Student: The target is the BRCT domain of DNA ligase from Vesicomyosocius okutanii subsp. Calyptogena okutanii.

Target sequence: DKRIVFTGKMNCPRNEMKKHAKLVGIKVSTTISTKIDYLVIGSRVGQKKIQNAEKLGVVVMTEADYLSKITM

Starting minibinder: MAEQLRAEGDRLAAQILRLANGLLARPGLAAKDRRFLNFVKFWTTQITAKIREDAASNPENAKRIIREHRTVVEVLRRLGRRLARQ

Here is the predicted structure of the unmutated complex.
């Protein structure tokens, strides 16, 4: 089971991203922690947040990168 | 500059929609793939609109989103290859 966080100003509405994630068995969290596999970033995400996520072992990706992951 | 970004976004969106519709027309398409493809079409309409909004005022973000469109083209091509092998 993959756990993800959506952050920043999403290009696609966040609720639609979340609804689809649930359909494919991906757990959506609101808090970045060591339990999170992917941080899916929109715009307006500061470099410090990205670096902090990477320090926790979280993989940072764009919305398109996320789509690539969920199609397997 | 702005018109070029809008034109490129529109071109890529049309390509994505064409690829997605082609895959959606396949007989025997699994429900999960149908849901994914419909989501990709919805996603594409949302982010193409963002390119059009940002092209003049925030061209760097418009360019970033154009790169995301190119990634989705490759995602759809990869999915197409996977489905052809089934």
């Amino acid at each position: 089971d993959k756990r993800i966080v959506f952050t920043g100003k999403m290009n696609c509405p966040r609720n639609e991203m979340k609804k689809h994630a649930k359909l494919v068995g991906i757990k959506v969290s609101t808090t970045i922690s060591t339990k999170i596999d992917y941080l899916v970033i929109g715009s307006r995400v500061g470099q410090k947040k990205i670096q902090n996520a990477e320090k926790l072992g979280v993989v940072v990706m764009t919305e398109a990168d996320y789509l690539s992951k969920i199609t397997m | 500059m702005a018109e070029q970004l809008r034109a490129e976004g529109d071109r890529l969106a049309a390509q994505i929609l064409r690829l997605a519709n082609g895959l959606l027309a396949r007989p025997g398409l699994a429900a999960k793939d149908r849901r994914f493809l419909n989501f990709v079409k919805f996603w594409t309409t949302q982010i193409t609109a963002k390119i059009r909004e940002d092209a003049a005022s925030n061209p760097e973000n418009a360019k970033r989103i154009i790169r995301e469109h190119r990634t989705v083209v490759e995602v759809l091509r990869r999915l197409g290859r996977r489905l052809a092998r089934q």

Tutor: Every structure here, and every gain, loss or tie, is a computational estimate rather than a measurement.

Student: How would F42L/V75T change the interaction with the target?

Tutor: It is predicted to change little, so the start remains the parent. L42 keeps the phenylalanine's contact with target E16 but loses C12, while T75 still rests against target S68 and adds a hydrogen bond to it. The mutations may each be minor, or they may cancel.

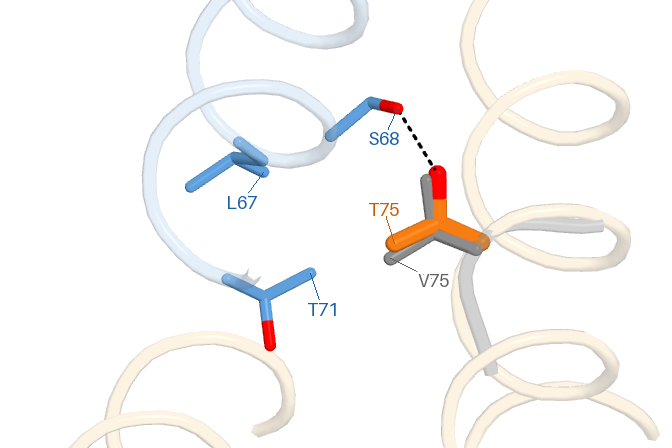
V75T near target L67, S68 and T71, with the old side chain gray, the new one orange and target residues blue. Here and below, any dashes link polar atoms that lie close in one sampled model; the text follows the consensus of the predictions, so the two can differ.

Student: Suppose V75Q were present. Would this be a poorer binder?

Tutor: Yes, it is predicted to be poorer, and the parent stays. V75, on the binder's third helix, lies against target S68. A longer, polar glutamine may fit less well there, but the variant has no reliable pose to show why.

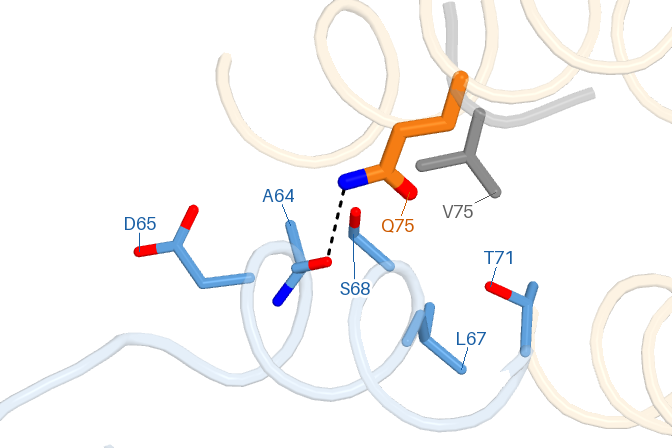
V75Q beside target A64, D65, L67, S68 and T71.

Student: Does I47V improve recognition of the target?

Tutor: Yes, predicted recognition improves greatly, and this becomes the parent. On the second helix, I47 touches only target N11, whereas V47 touches both N11 and C12. Binder K50 also gains contact with N11. Removing one carbon probably lets the helix settle better against this target loop.

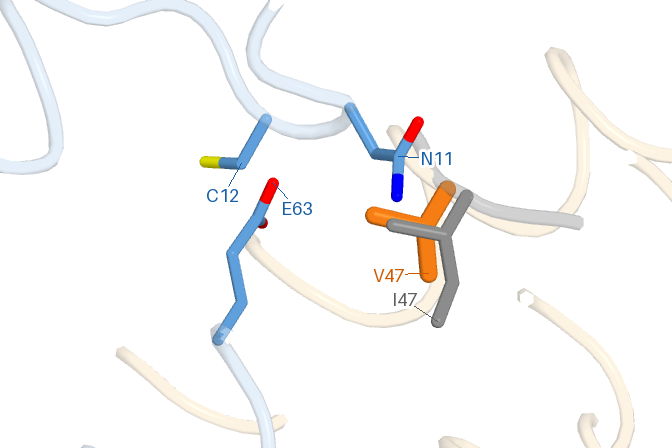
I47V beside target N11, C12 and E63.

Student: Would R35E/V75Y compromise the binder's hold?

Tutor: Yes, the predicted hold is far weaker, so neither is kept. In the parent, R35 meets target L23 and V75 meets target S68; the variant cannot be placed with confidence. The charge reversal, the bulky tyrosine or both could be responsible.

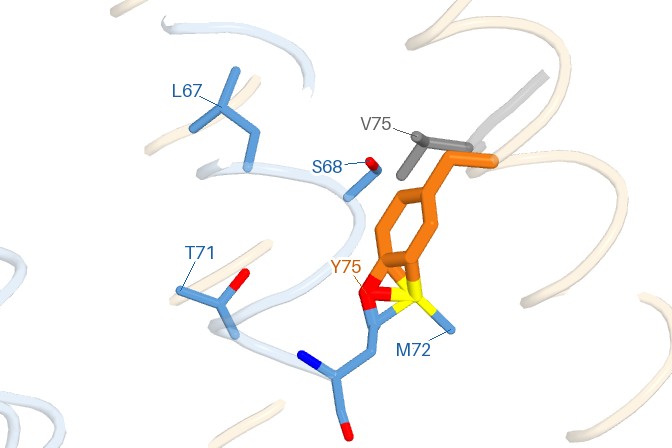
V75Y beside target L67, S68, T71 and M72.

Student: What happens to affinity when F36D/E68D is introduced?

Tutor: Predicted affinity rises, and both mutations enter the parent. F36 lies against target L67, I70 and T71; D36 keeps only I70 of these but hydrogen bonds to target H20. The shorter D68 still touches target A64, giving up T62 and the bonds to the backbone of E63 and A64. Binder N61 also gains a hydrogen bond to target N11. The new polar contacts may outweigh the losses, though this step isolates neither mutation.

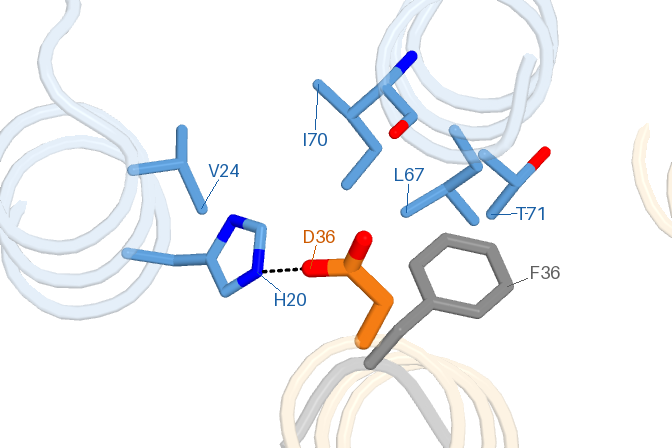
F36D among target H20, V24, L67, I70 and T71.

Student: How would F39L/K50G/N61D change the interaction?

Tutor: It is expected to weaken it greatly, and the parent stands. In the parent, F39 spans target E16, M17, H20 and L67, while K50 and N61 both engage target N11. Leucine offers less surface, glycine can destabilize a helix, and aspartate adds a charge. With no dependable pose, the cause stays open.

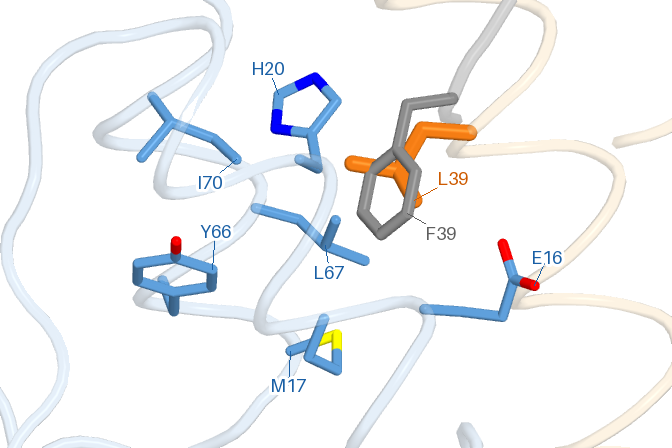
F39L among target E16, M17, H20, Y66, L67 and I70.

Student: Suppose N58D were present. Would binding be poorer?

Tutor: No, it is predicted to be about as good as before, and the parent is unchanged. Position 58 sits in a binder loop, where neither side chain makes lasting contact with the target.

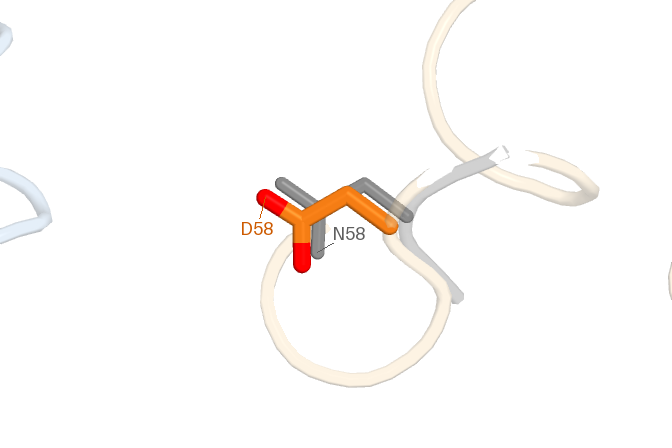
N58D, with no target residue near enough to draw.

Student: Does R78Y confer improved recognition?

Tutor: No, modelled recognition worsens, so arginine stays. R78, on the third helix, hydrogen bonds to target S68, while tyrosine finds no steady partner. Binder R82 gains a bond to the backbone of target T71, which apparently does not compensate.

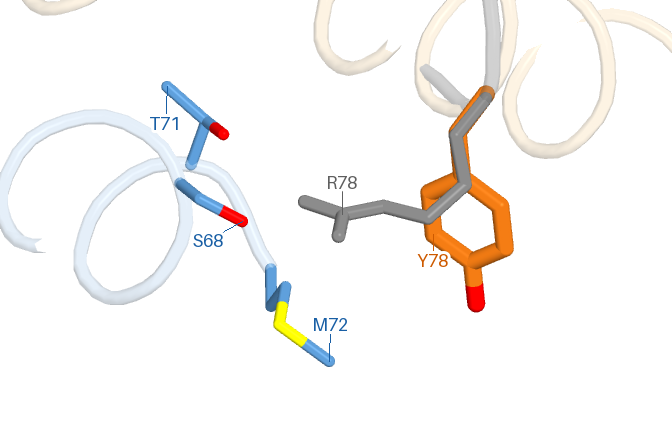
R78Y near target S68, T71 and M72.

Student: Would F39N/W43Y compromise the hold?

Tutor: Yes, severely in the prediction, and the pair is dropped. Besides F39's broad contact, the parent has W43 against target C12, E63 and L67, with a hydrogen bond to E63. The variant yields no trustworthy pose. Shrinking both aromatics probably strips much of the nonpolar core from the interface.

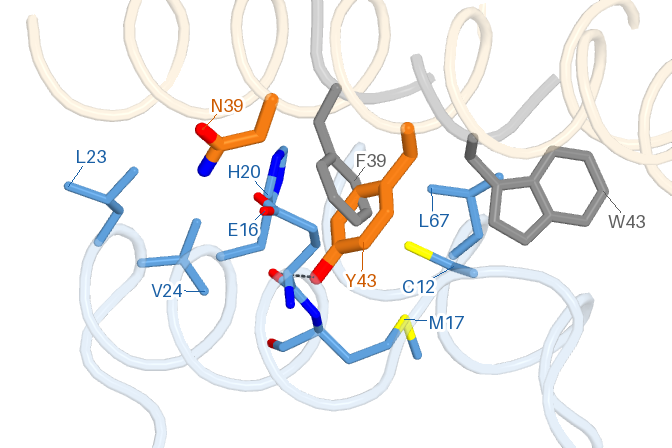
F39N/W43Y among target C12, E16, M17, H20 and L67.

Student: What happens to affinity with D36N/I65A/D68E?

Tutor: Computed affinity rises, making this the parent. N36 keeps the bond to target H20 and the contact with I70, and adds a bond to the I70 backbone, plausibly because an amide can donate a hydrogen bond where a carboxylate cannot. E68 again reaches the backbone of target E63 and A64. A65 only grazes target N11, which isoleucine rests against, and binder V40 gains contact with target L67. The credit belongs to the three together.

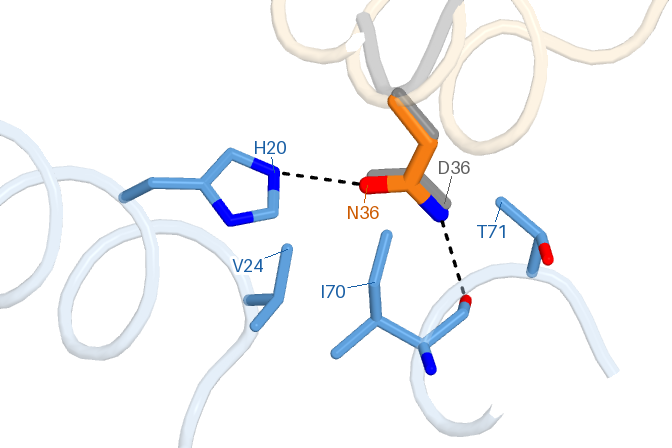
D36N beside target H20, V24, I70 and T71.

Student: How would Q46I change the interaction?

Tutor: Hardly at all, by prediction, so the parent stays. Q46 leans on target P13, while isoleucine just brushes N11, C12 and P13, and binder F42 loses target C12. These particular contacts seem to matter little.

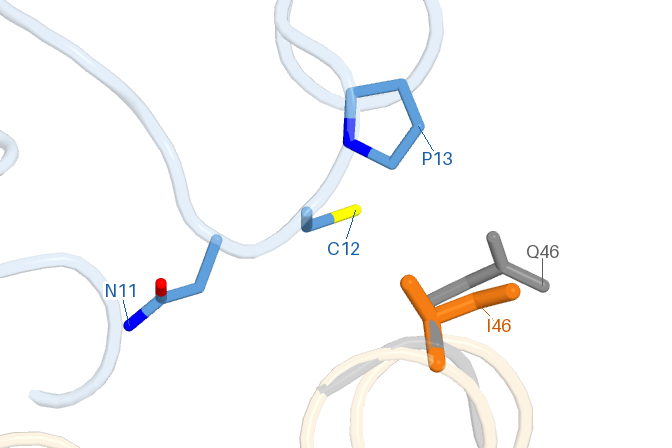
Q46I beside target N11, C12 and P13.

Student: Suppose N36F were present. Would the binder be poorer?

Tutor: Yes, it is predicted to be poorer, and N36 is retained. Phenylalanine covers target L67, I70 and T71 but cannot make the bonds to H20 and the I70 backbone. Binder V40 also loses target L67, and binder R82 loses target M72. This single mutation suggests that well-placed hydrogen bonds serve this site better than nonpolar bulk.

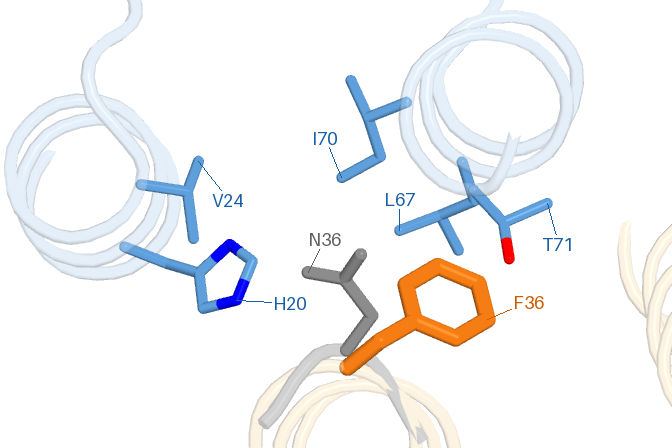
N36F among target H20, V24, L67, I70 and T71.

Student: Does F42R/R64T improve recognition?

Tutor: No, predicted recognition declines, and neither is carried forward. F42 lies against target C12 and E16, whereas arginine scarcely reaches E16 despite their opposite charges. The short T64 gives up R64's contact with target S43, and binder V40 loses target L67. Lost packing at either mutated site could explain it.

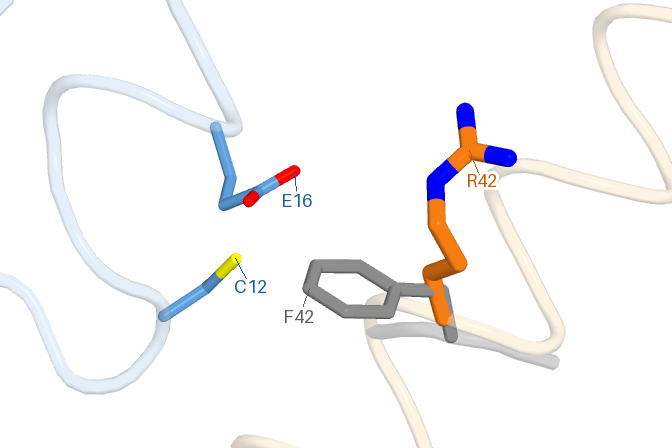
F42R beside target C12 and E16.

Student: Would N61S/V75Q loosen the hold?

Tutor: Yes, the modelled hold is much weaker, so the parent stands. S61 loses the hydrogen bond to target N11. Q75 touches target S68 and M72, but other contacts shift: binder N36 trades packing on target I70 for T71, binder L79 gains target M72, binder F42 loses target C12, and binder R78 loses its bond to S68. Glutamine is unfavorable alone in an earlier step, so it probably contributes here.

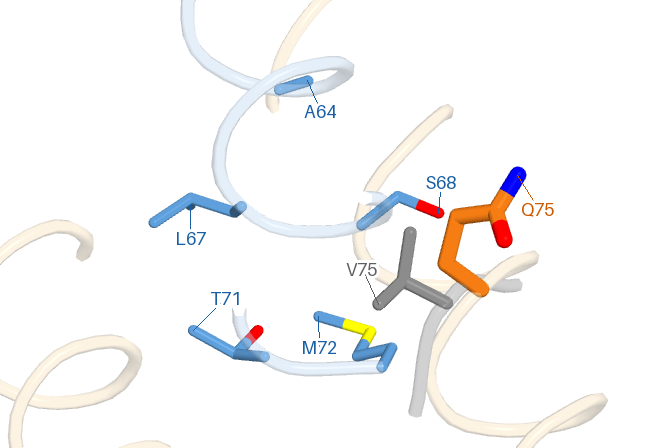
V75Q among target A64, L67, S68, T71 and M72.

Student: What happens to affinity when W43I is introduced?

Tutor: Predicted affinity falls sharply, and tryptophan stays. Isoleucine keeps only target C12, losing L67 and both the packing and the hydrogen bond with E63. Binder N36, F42 and K50 also lose their packing against target I70, C12 and N11, respectively. The large indole appears to anchor the whole second helix.

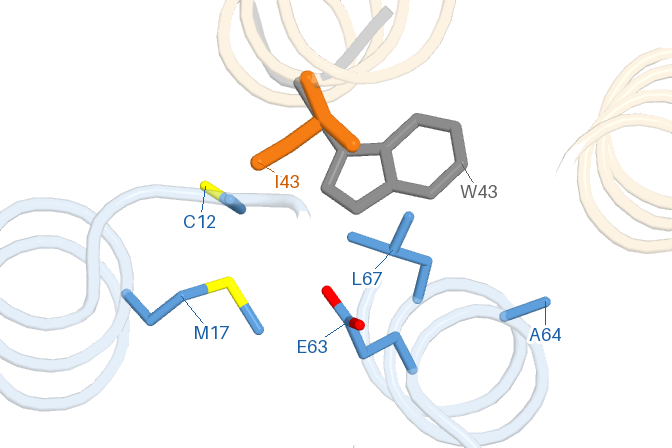
W43I among target C12, M17, E63, A64 and L67.

Student: How would N36E/V47I/L79F change the interaction?

Tutor: It is predicted to weaken it greatly, and none is kept. In the parent, N36 bonds to target H20 and I70, V47 meets target N11 and C12, and L79 touches target T71. All three side chains grow, and no convincing pose emerges. V47I undoes an earlier large gain, which makes it a suspect, though the others may contribute.

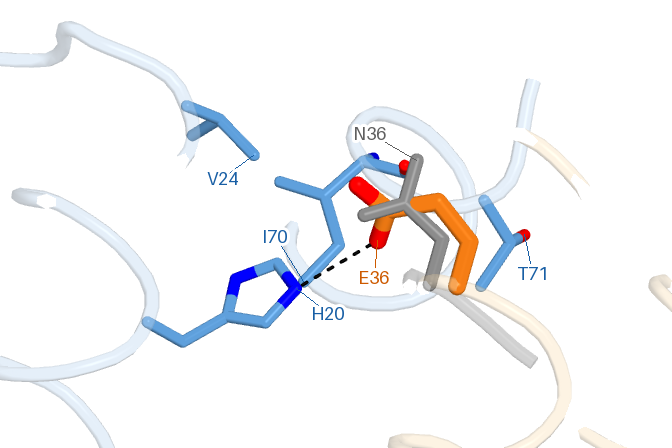
N36E beside target H20, V24, I70 and T71.

Student: Suppose Q15E/E68D/V75T were present. Would binding suffer?

Tutor: No, predicted binding is about the same, leaving the parent in place. Position 15, on the first helix, has no steady target contact either way. D68 keeps touching target A64 but loses the backbone bonds. T75 gains a hydrogen bond to target S68 as binder R78 loses its own. Together, these conservative changes seem tolerated.

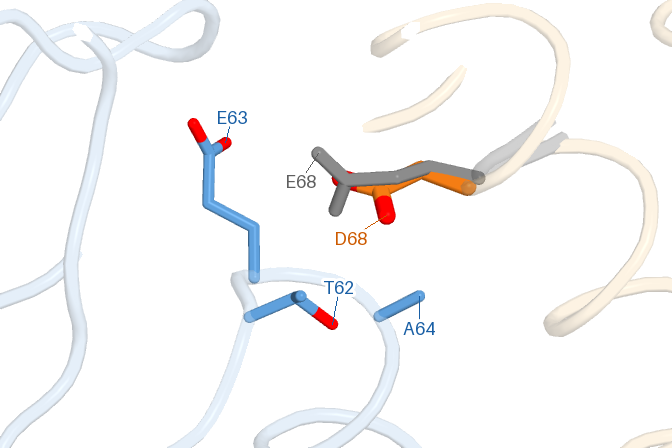
E68D beside target T62, E63 and A64.

Student: Does W43I/R64H confer improved recognition?

Tutor: No, computed recognition is far worse, and the parent remains. W43's contacts with target C12, E63 and L67, and R64's with target S43, give way to an uncertain pose. W43I alone causes a large drop, so this says little about histidine.

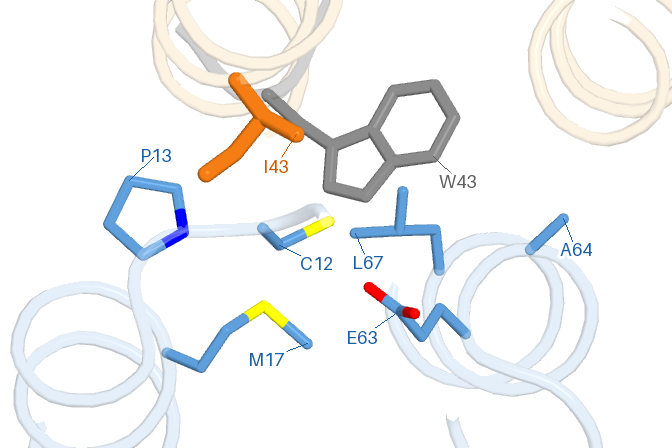
W43I among target C12, P13, M17, E63, A64 and L67.

Student: Would W43M/E68Y compromise the hold?

Tutor: Yes, a far weaker hold is predicted, and both are dropped. Methionine lacks the ring and the NH that W43 offers target E63, and tyrosine replaces the carboxylate that bonds to the backbone of target E63 and A64. Either could matter, but the variant cannot be placed reliably enough to tell.

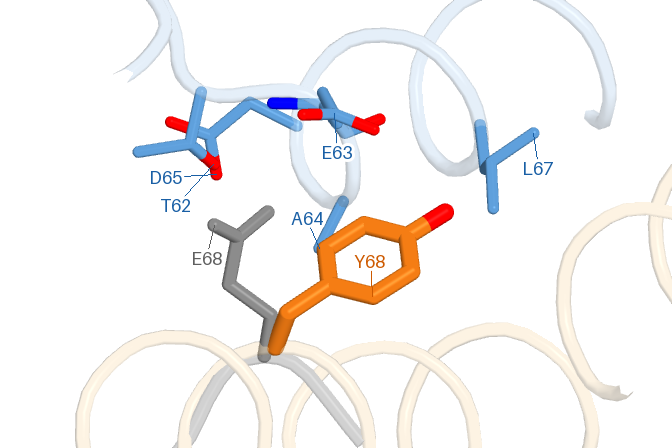
E68Y laid onto the parent's pose, near target T62, E63, A64, D65 and L67.

Student: Which design ranks best overall?

Tutor: The one carrying F36N/I47V/I65A relative to the start. It is predicted to bind far better than the start, with a confidently modelled interface.

Its sequence: MAEQLRAEGDRLAAQILRLANGLLARPGLAAKDRRNLNFVKFWTTQVTAKIREDAASNPENAKRAIREHRTVVEVLRRLGRRLARQ

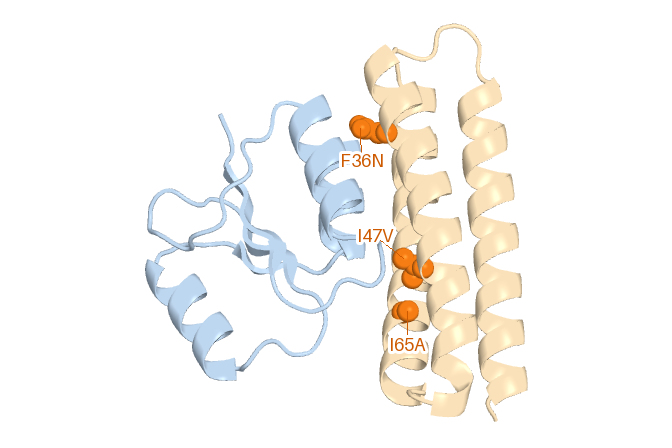
The final complex, with the target pale blue, the binder pale orange and side chains that differ from the start as orange spheres.

Student: What does this target want from a binder?

Tutor: The predictions favor an aromatic core on the second helix. W43 has the clearest support, bridging target C12, E63 and L67. F39, against target E16, M17, H20 and L67, also looks important, although it is only changed alongside other positions. Flanking this core, they favor a compact valine at 47 against target N11 and C12, and asparagine at 36 to bond with target H20 and the I70 backbone.

On the third helix, they favor R78 and a small branched residue at 75, both facing target S68. With less direct evidence, they favor an acidic residue at 68 near target A64, and N61 bonding to target N11. Binder positions 46 and 58 tolerate the changes tried.

They argue against replacing W43 and against phenylalanine at 36, isoleucine at 47, glutamine at 75 or tyrosine at 78. Around the aromatic core, close fit and well-placed hydrogen bonds appear to count for more than added bulk.